User: The target is dephospho-CoA kinase from Liquorilactobacillus: MTYILGLTGGIASGKSTVAKIFADNGAKVIDADQVARQVVQVGTVGIKKIQQTFGGQILAADGQIDRKRLGQIVFSDPLALKKLTAITGPLIREELHRQLANLQHQQAKLVILMIPLLFEAGYQKWCNETMSVTLAPKKQLQRLQQRDQLSLVEAQARINAQMSAEKRNQLANYVISNDDGVGALEKQVIKWLQERNLR

The starting binder is a nanobody, numbered sequentially along its chain: EVQLVESGGGLVQPGRSLTLSCAASGFDFRSSVMTWYRQAPGKQRELVAFINDKGSGYADSVKGRFTISRDNAKNSIYLQMNSLRPEDTALYYCAALQGTEMSDSGFYGYWGQGTQVTVSS

Computed backbone of the complex, before any changes:
Amino acid sequence: MTYILGLTGGIASGKSTVAKIFADNGAKVIDADQVARQVVQVGTVGIKKIQQTFGGQILAADGQIDRKRLGQIVFSDPLALKKLTAITGPLIREELHRQLANLQHQQAKLVILMIPLLFEAGYQKWCNETMSVTLAPKKQLQRLQQRDQLSLVEAQARINAQMSAEKRNQLANYVISNDDGVGALEKQVIKWLQERNLR
Amino acid sequence: EVQLVESGGGLVQPGRSLTLSCAASGFDFRSSVMTWYRQAPGKQRELVAFINDKGSGYADSVKGRFTISRDNAKNSIYLQMNSLRPEDTALYYCAALQGTEMSDSGFYGYWGQGTQVTVSS
């Protein structure tokens, strides 16, 4: 029987690092950001539906979505964002479900369902357990600034747009800290695996 | 259509005050992180202040001198600029930030045309 861990955390908290550690210890990882991109690539039903809804002007020369143009449209019309979400939401959900079912058929012992907006999108209901990756606010700001080349106040603005770390940690079944580097993360992951006989 | 219309810029002497206004329409104002950016000649655009229902924040260069506020009834934000300095001279933009449903990497923004603030003696 496949154990499903929902993995979430704030922007720049280290979710991908934790997921990699789980993968190095035998877990299978489903990355919702990759799925979101996959469902709207050239040749998909998603890009067709987006084109039908928003017109061909939202496509770049290579046939992929021009994310800047689509962003301008959905930003200028609140109903456009709702229409876009109505297209992409079900497609992402369907693809996540398909990938999860495939891994369950393959008898995977542990699947990591990595979703940045796990609780906001209601995906905790698919999981046996949820884990939040936390990072001290100062370190989170520094990592975000470096990753995205942002000023301190820009990084603060992006963090402020998300659910607070306090609320996220209250919702999660387990909280893992990235304050002490990769080695400490590995120890926490291995401990979590051992407690559940998943190693 | 999203519209962000800035006003209140002008020429002022150092040490004086100005209040900038930004009237917003065409999007969900209350759920957005509203911002003031500025760009001085020959410099990169920088975020000056932001505000949403969770709070506000400021660039270090303006902290204690500038105050951002919002009026949800008028779909407007304001920037009170006190103790103005020549280095505050810039084109000031109102902008709105939004995320996407599934990812924290898909922030989108829209920009007004800007209002010029010139601080000189």
């Amino acid at each position: 029987m496949t154990y499903i861990l929902g993995l979430t955390g704030g922007i720049a908290s280290g979710k991908s690092t934790v997921a990699k550690i789980f993968a190095d210890n035998g877990a299978k990882v489903i990355d919702a950001d990759q799925v979101a991109r996959q469902v709207v690539q050239v040749g998909t039903v998603g890009i067709k539906k987006i084109q039908q809804t928003f017109g061909g002007q939202i496509l770049a020369a290579d046939g992929q979505i021009d994310r800047k143009r689509l962003g301008q449209i959905v930003f200028s019309d609140p109903l456009a964002l709702k229409k876009l979400t109505a297209i992409t939401g079900p497609l992402i959900r369907e693809e996540l479900h398909r990938q999860l079912a495939n891994l369950q058929h393959q008898q995977a012992k542990l699947v990591i369902l990595m979703i940045p907006l796990l609780f906001e999108a209601g995906y905790q209901k698919w999981c046996n357990e949820t884990m939040s990756v936390t990072l001290a606010p100062k370190k989170q700001l520094q990592r975000l600034q470096q990753r995205d080349q942002l000023s301190l106040v820009e990084a603060q603005a992006r963090i402020n747009a998300q659910m607070s770390a306090e609320k996220r940690n209250q919702l999660a079944n387990y909280v893992i800290s990235n304050d002490d580097g990769v080695g400490a993360l590995e120890k926490q992951v291995i401990k979590w695996l051992q407690e559940r006989n998943l190693r | 259509e999203v519209q962000l219309v800035e006003s209140g810029g002008g020429l002022v002497q150092p040490g004086r005050s100005l209040t900038l206004s930004c009237a917003a329409s065409g999007f969900d104002f209350r759920s957005s992180v509203m911002t003031w950016y500025r760009q001085a000649p020959g410099k990169q655009r920088e975020l000056v202040a932001f505000i949403n229902d969770k709070g506000s924040g400021y660039a270090d260069s303006v902290k204690g001198r500038f105050t951002i506020s919002r009026d949800n009834a008028k779909n407007s934000i304001y920037l009170q600029m006190n103790s103005l300095r020549p280095e505050d001279t810039a084109l000031y933009y109102c902008a709105a930030l939004q995320g996407t449903e599934m990812s924290d990497s898909g922030f989108y923004g829209y920009w007004g045309q800007g209002t010029q603030v010139t601080v000189s003696s």

Advisor: Every structure and outcome here is a computed prediction, and none is a laboratory measurement.

User: The first step is K54T, in the binder's CDR2. What happens?

Advisor: The calculation rates it about level, so the start remains the running best. Lys54 hydrogen-bonds to the target backbone at Asn160 and Gln162, whereas the shorter threonine only grazes Asn160. Binder Asn52 also loses a hydrogen bond to that residue. The contacts do not explain why these losses cost so little.

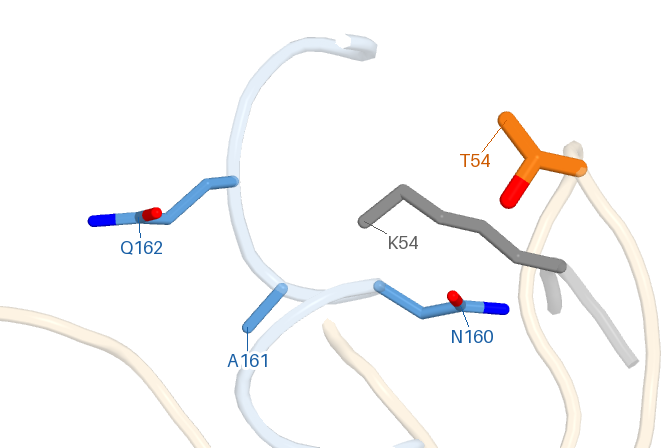
K54T beside target Asn160, Ala161 and Gln162, with the old side chain gray, the new one orange and target residues blue. Throughout, dashed lines are the polar contacts of just the one model drawn; a bond that most other predictions lack is treated as absent in the text.

User: What about L97W+T100L, in CDR3?

Advisor: It makes no clear difference, and neither swap is kept. Leu97 lightly brushes target Phe75 and Ala157, as Thr100 does target Leu117. Their replacements sit more snugly, Trp97 against target Arg158 and Leu100 against target Val74, but that packing brings no predicted advantage.

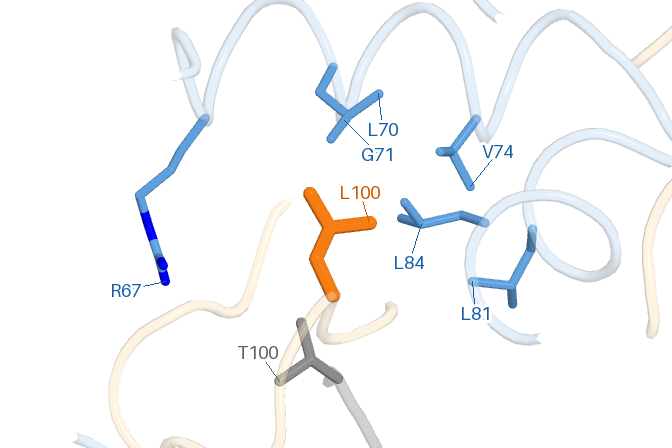
T100L with target Arg67, Leu70, Gly71, Val74, Leu81 and Leu84.

User: How does K54R fare?

Advisor: This swap is favored by the calculation and becomes the running best. Lysine bonds to the target backbone at Asn160 and Gln162; arginine bonds at Ile159 and Gln162 while lying against target Asn160 and Ser164. Its broad guanidinium group probably suits this stretch by offering both hydrogen-bond donors and a flat surface. A close approach between the negative charges of binder Asp104 and target Asp33 also disappears, which may help.

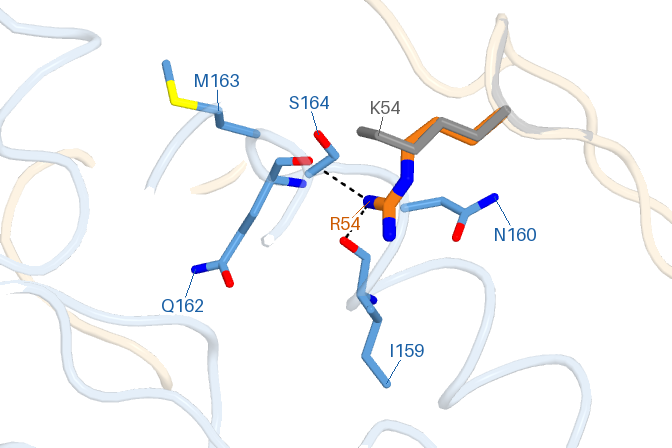
K54R near target Ile159, Asn160, Gln162 and Ser164, with the old binder laid onto the new pose.

User: With Arg54 in place, what does N52T+E101Q do?

Advisor: The calculation disfavors the pair, so it is dropped. In CDR2, Asn52 hydrogen-bonds to both the backbone and side chain of target Asn160, while threonine merely rests against it. In CDR3, Glu101 has a backbone-to-backbone bond with target Leu117 and contacts target Ala121, while glutamine only skims Leu117. Binder Arg54 also loses its bond to target Ile159, and binder Met102 leaves target Ile92 and Tyr123. Either swap could be responsible.

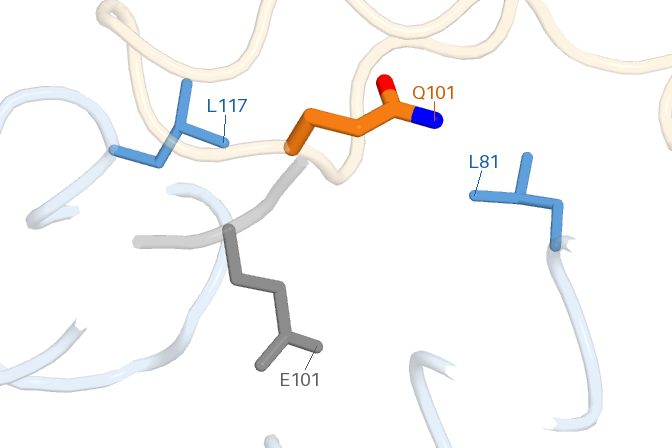
E101Q near target Leu81 and Leu117, with the old binder laid onto the new pose.

User: And F50L+N52Y, both in CDR2?

Advisor: That step is strongly disfavored, and the running best stands. Phe50 normally covers Val153, Gln156, Ala157 and Asn160 along a target helix, with binder Asn52 bonding beside it. The variant cannot be placed reliably on the target, so its contacts are unknown. Shrinking one side chain while enlarging its neighbor may spoil the fit to the helix.

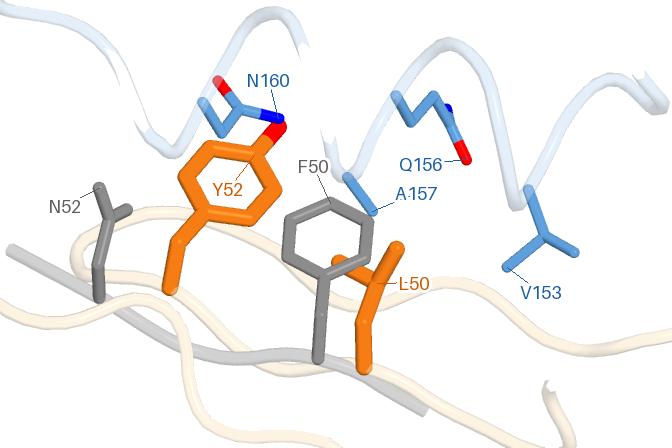
F50L+N52Y with target Val153, Gln156, Ala157 and Asn160.

User: What comes of R54H?

Advisor: Histidine is disfavored, so Arg54 stays. Arginine's bonds to the backbone of target Ile159 and Gln162 give way to faint contact with Asn160 and Gln162. Shorter reach is a plausible cause, consistent with threonine also failing to bond here.

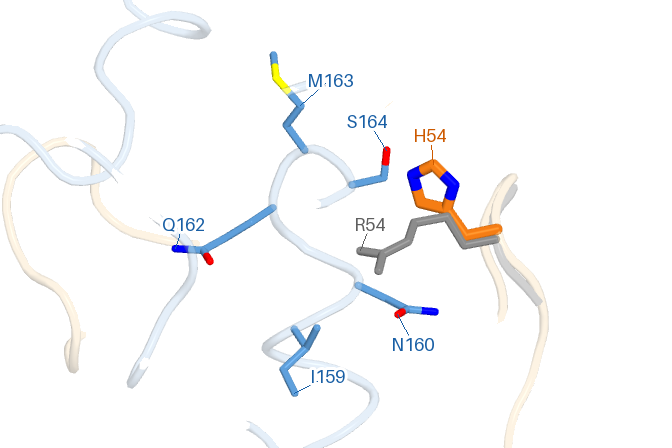
R54H beside target Ile159, Asn160, Gln162, Met163 and Ser164.

User: How about V33F+R54Y?

Advisor: The calculation disfavors this by a wide margin, and both swaps are discarded. Val33, in CDR1, sits against target Asn160 and Ala161, next to the backbone that binder Arg54 holds. With both aromatic rings present, the prediction settles on no trustworthy arrangement. Crowding and lost hydrogen bonds are possible reasons, but the two swaps' effects cannot be separated.

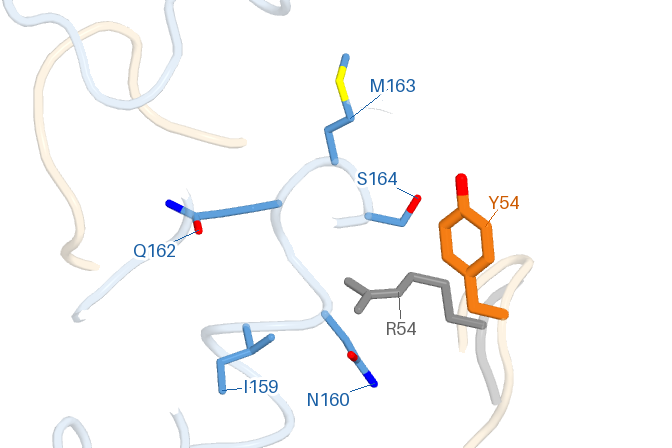
R54Y beside target Ile159, Asn160, Gln162, Met163 and Ser164.

User: What does A59W do in CDR2?

Advisor: It is disfavored, and alanine is retained. Either side chain makes only glancing contact with target Val153, so the local picture explains little. Elsewhere, binder Val33 loses target Asn160, binder Met102 loses target Tyr123, and binder Ser103 loses its hydrogen bond to target Asp33. Binder Asp104 again approaches that like-charged aspartate. The bulky tryptophan may shift how the whole nanobody sits.

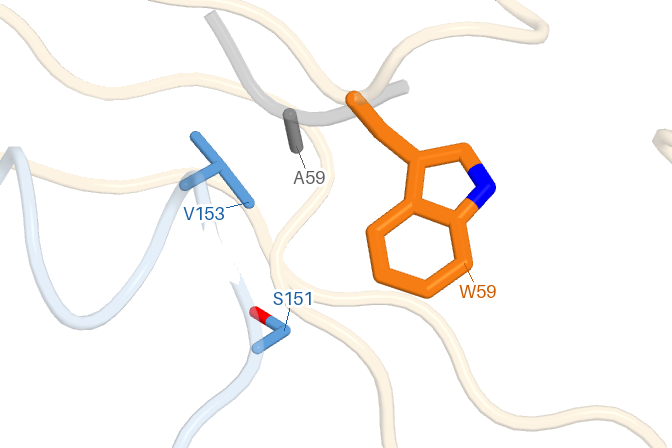
A59W with target Ser151 and Val153.

User: Where does N52Q+F107G land?

Advisor: Far below the running best: it is heavily disfavored and set aside. Phe107, in CDR3, nestles against target Ile11, Arg158 and Ala161, whereas glycine has no side chain and just brushes target Phe75. Gln52 still bonds to target Asn160, though no longer to its backbone. Binder Phe50 and Arg54 lose their packing against that residue, and Arg54 its bond to target Ile159. New bonds from binder Tyr37 and Ser103 to target Glu154 and Asp33, respectively, apparently cannot compensate.

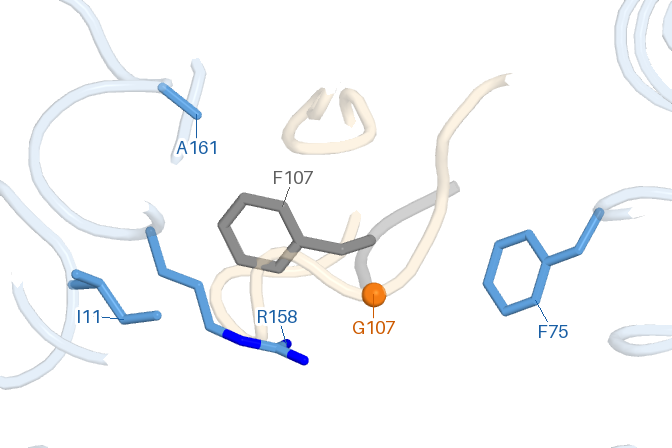
F107G among target Ile11, Phe75, Arg158 and Ala161.

User: What about F50W on its own?

Advisor: The calculation is indifferent, so Phe50 remains. Tryptophan keeps the contacts with target Gln156, Ala157 and Asn160 but gives up Val153. Binder Leu97 gains target Ala161, while binder Arg54 loses its hold on target Ile159 and Asn160, and binder Tyr108 leaves target Val74. The helix seems to tolerate a larger ring without rewarding it.

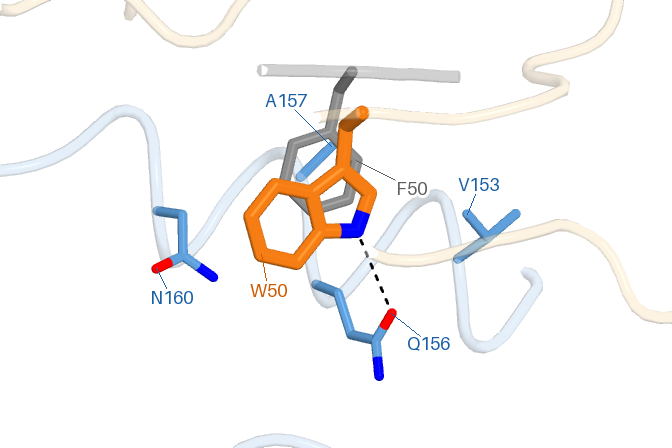
F50W with target Val153, Gln156, Ala157 and Asn160.

User: And F50S+N52Y?

Advisor: This combination is disfavored and is not carried forward. Small, polar serine scarcely reaches target Val153 and Ala157, which phenylalanine covers. Tyr52 leans on target Asn160 without asparagine's hydrogen bonds, and binder Arg54 loses its bonds to target Ile159 and Gln162. Every variant replacing Asn52 fares worse, which suggests its bonds matter, although each includes a second swap.

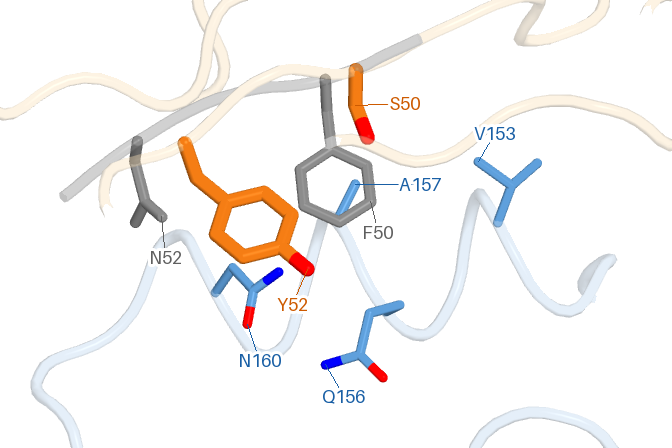
F50S+N52Y with target Val153, Gln156, Ala157 and Asn160.

User: How does S103D+F107Q, in CDR3, compare?

Advisor: The calculation disfavors it, leaving the running best unchanged. Ser103 hydrogen-bonds to target Asp33, while aspartate finds no lasting partner, perhaps because the two acids repel. Gln107 meets target Leu81 instead of phenylalanine's partners Ile11, Arg158 and Ala161, and binder Tyr108 loses target Val74. As with F107G, removing the ring may be costly, but that change is not isolated.

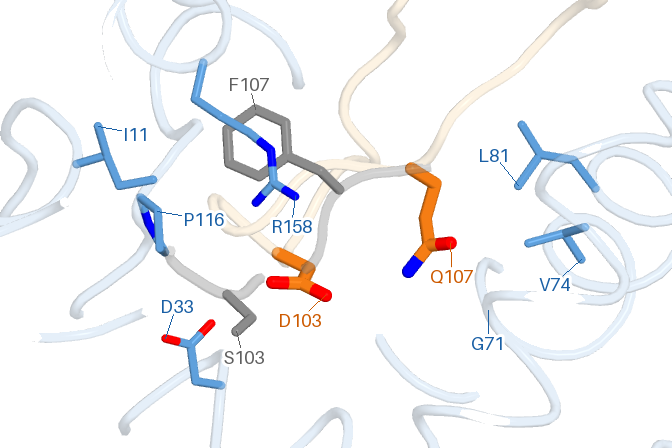
S103D+F107Q with target residues including Ile11, Asp33, Leu81 and Arg158.

User: What happens with F50Y?

Advisor: It comes out roughly even and is not adopted. Tyrosine preserves the packing against target Val153, Gln156 and Ala157, though not Asn160. Binder Tyr37 gains a hydrogen bond to target Glu154, while binder Arg54 loses one to target Ile159. Together with F50W, this suggests that several aromatic side chains can cover this helix.

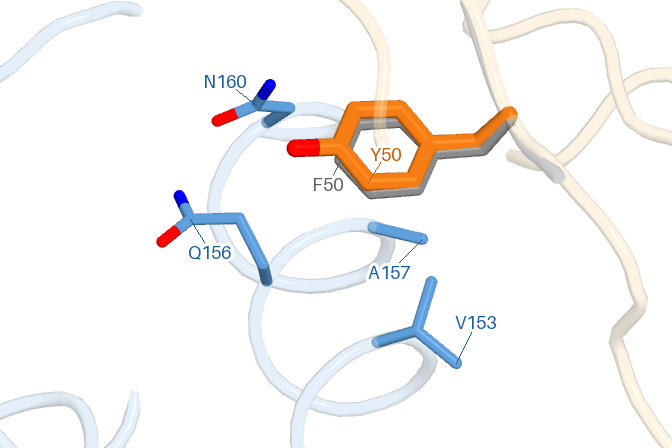
F50Y with target Val153, Gln156, Ala157 and Asn160.

User: What is the outcome of G99A+M102Y, in CDR3?

Advisor: The pair is favored, and both swaps join Arg54 in the running best. Gly99 has no consistent contact, whereas Ala99 rests on target Leu117. Tyr102 keeps methionine's contacts with target Ala32, Ile92, Leu96 and Tyr123, plus its backbone bond to target Asp33. It gives up target Ala36 but adds a hydrogen bond to Tyr123. A ring with a polar tip plausibly suits this largely hydrophobic patch, though alanine's added methyl could also account for the gain.

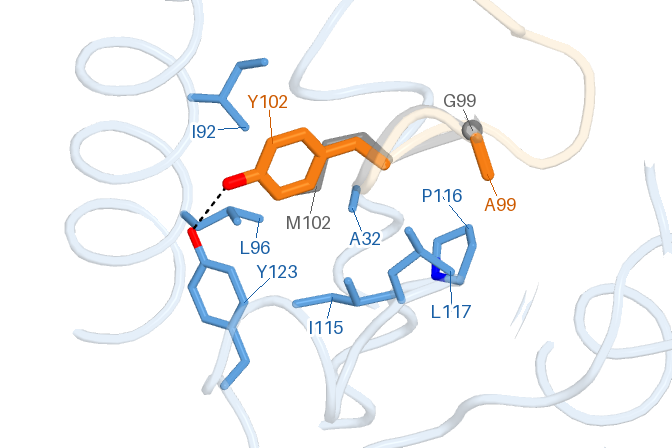
G99A+M102Y with target residues including Ala32, Ile92, Leu96, Leu117 and Tyr123.

User: On that design, what does T100N+E101P do?

Advisor: The calculation favors it, making it the new running best. Asn100, like threonine, only grazes target Leu117. Pro101 retains glutamate's backbone bond and packing with Leu117 but loses target Ala121. Farther away, binder Glu1 gains target Leu79, and binder Leu97 gains target Ala157 and Arg158. The local contacts do not explain the improvement; proline may stiffen CDR3 in a suitable shape, but neither swap is tested alone.

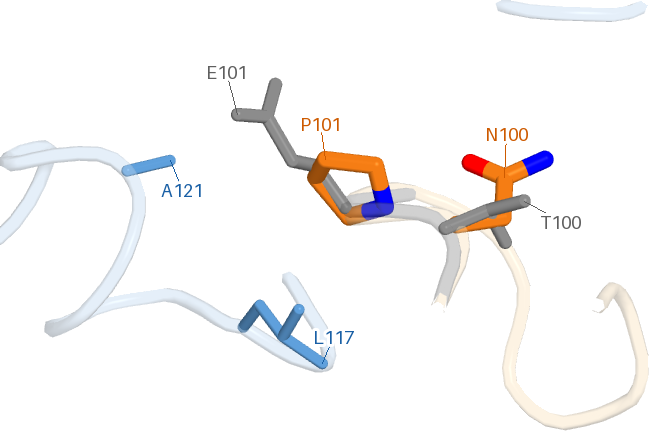
T100N+E101P beside target Leu117 and Ala121.

User: Which design is best overall?

Advisor: The one carrying K54R+G99A+T100N+E101P+M102Y, which is strongly favored over the start and has a confidently predicted interface.

Its sequence is: EVQLVESGGGLVQPGRSLTLSCAASGFDFRSSVMTWYRQAPGKQRELVAFINDRGSGYADSVKGRFTISRDNAKNSIYLQMNSLRPEDTALYYCAALQANPYSDSGFYGYWGQGTQVTVSS

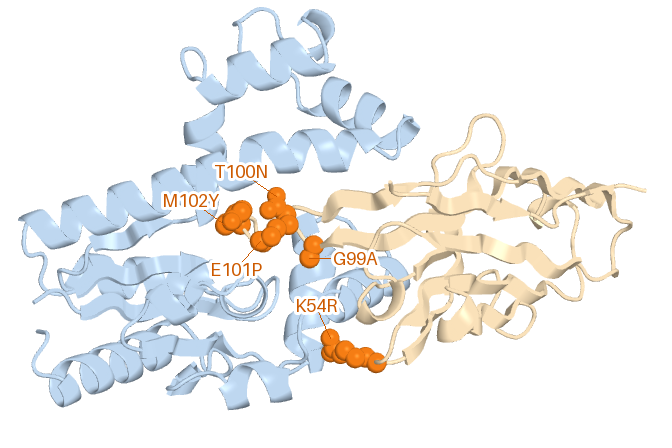
The whole final complex, with the target pale blue, the binder pale orange and side chains that differ from the start as orange spheres.

User: What does this target want from a binder?

Advisor: Along the target's helix and loop from Val153 to Ser164, the predictions favor an aromatic ring at binder position 50, asparagine at 52 to bond with target Asn160, and arginine at 54 to reach the target backbone. Arginine has the most direct support, since it is favored as a single swap. Binder Val33 and Leu47 add nonpolar contact alongside.

In CDR3, they favor Ala99 and Pro101 near target Leu117, with Asn100 between them, and Tyr102 against target Ile92, Leu96 and Tyr123, all on the evidence of paired swaps. Binder Phe107 supplies a ring against target Ile11 and Arg158. In the final model, binder Asp104 forms salt bridges with target Lys15 and Arg147, binder Arg45, Tyr93 and Trp111 surround target Phe75, and binder Gln98, Tyr108 and Tyr110 meet target Leu81, although no step varies these positions.

The predictions argue against shorter side chains at 54 and tryptophan at 59. They also disfavor combinations that replace Asn52, remove the ring at 50 or 107, put aromatics at both 33 and 54, or place an acid at 103 near target Asp33.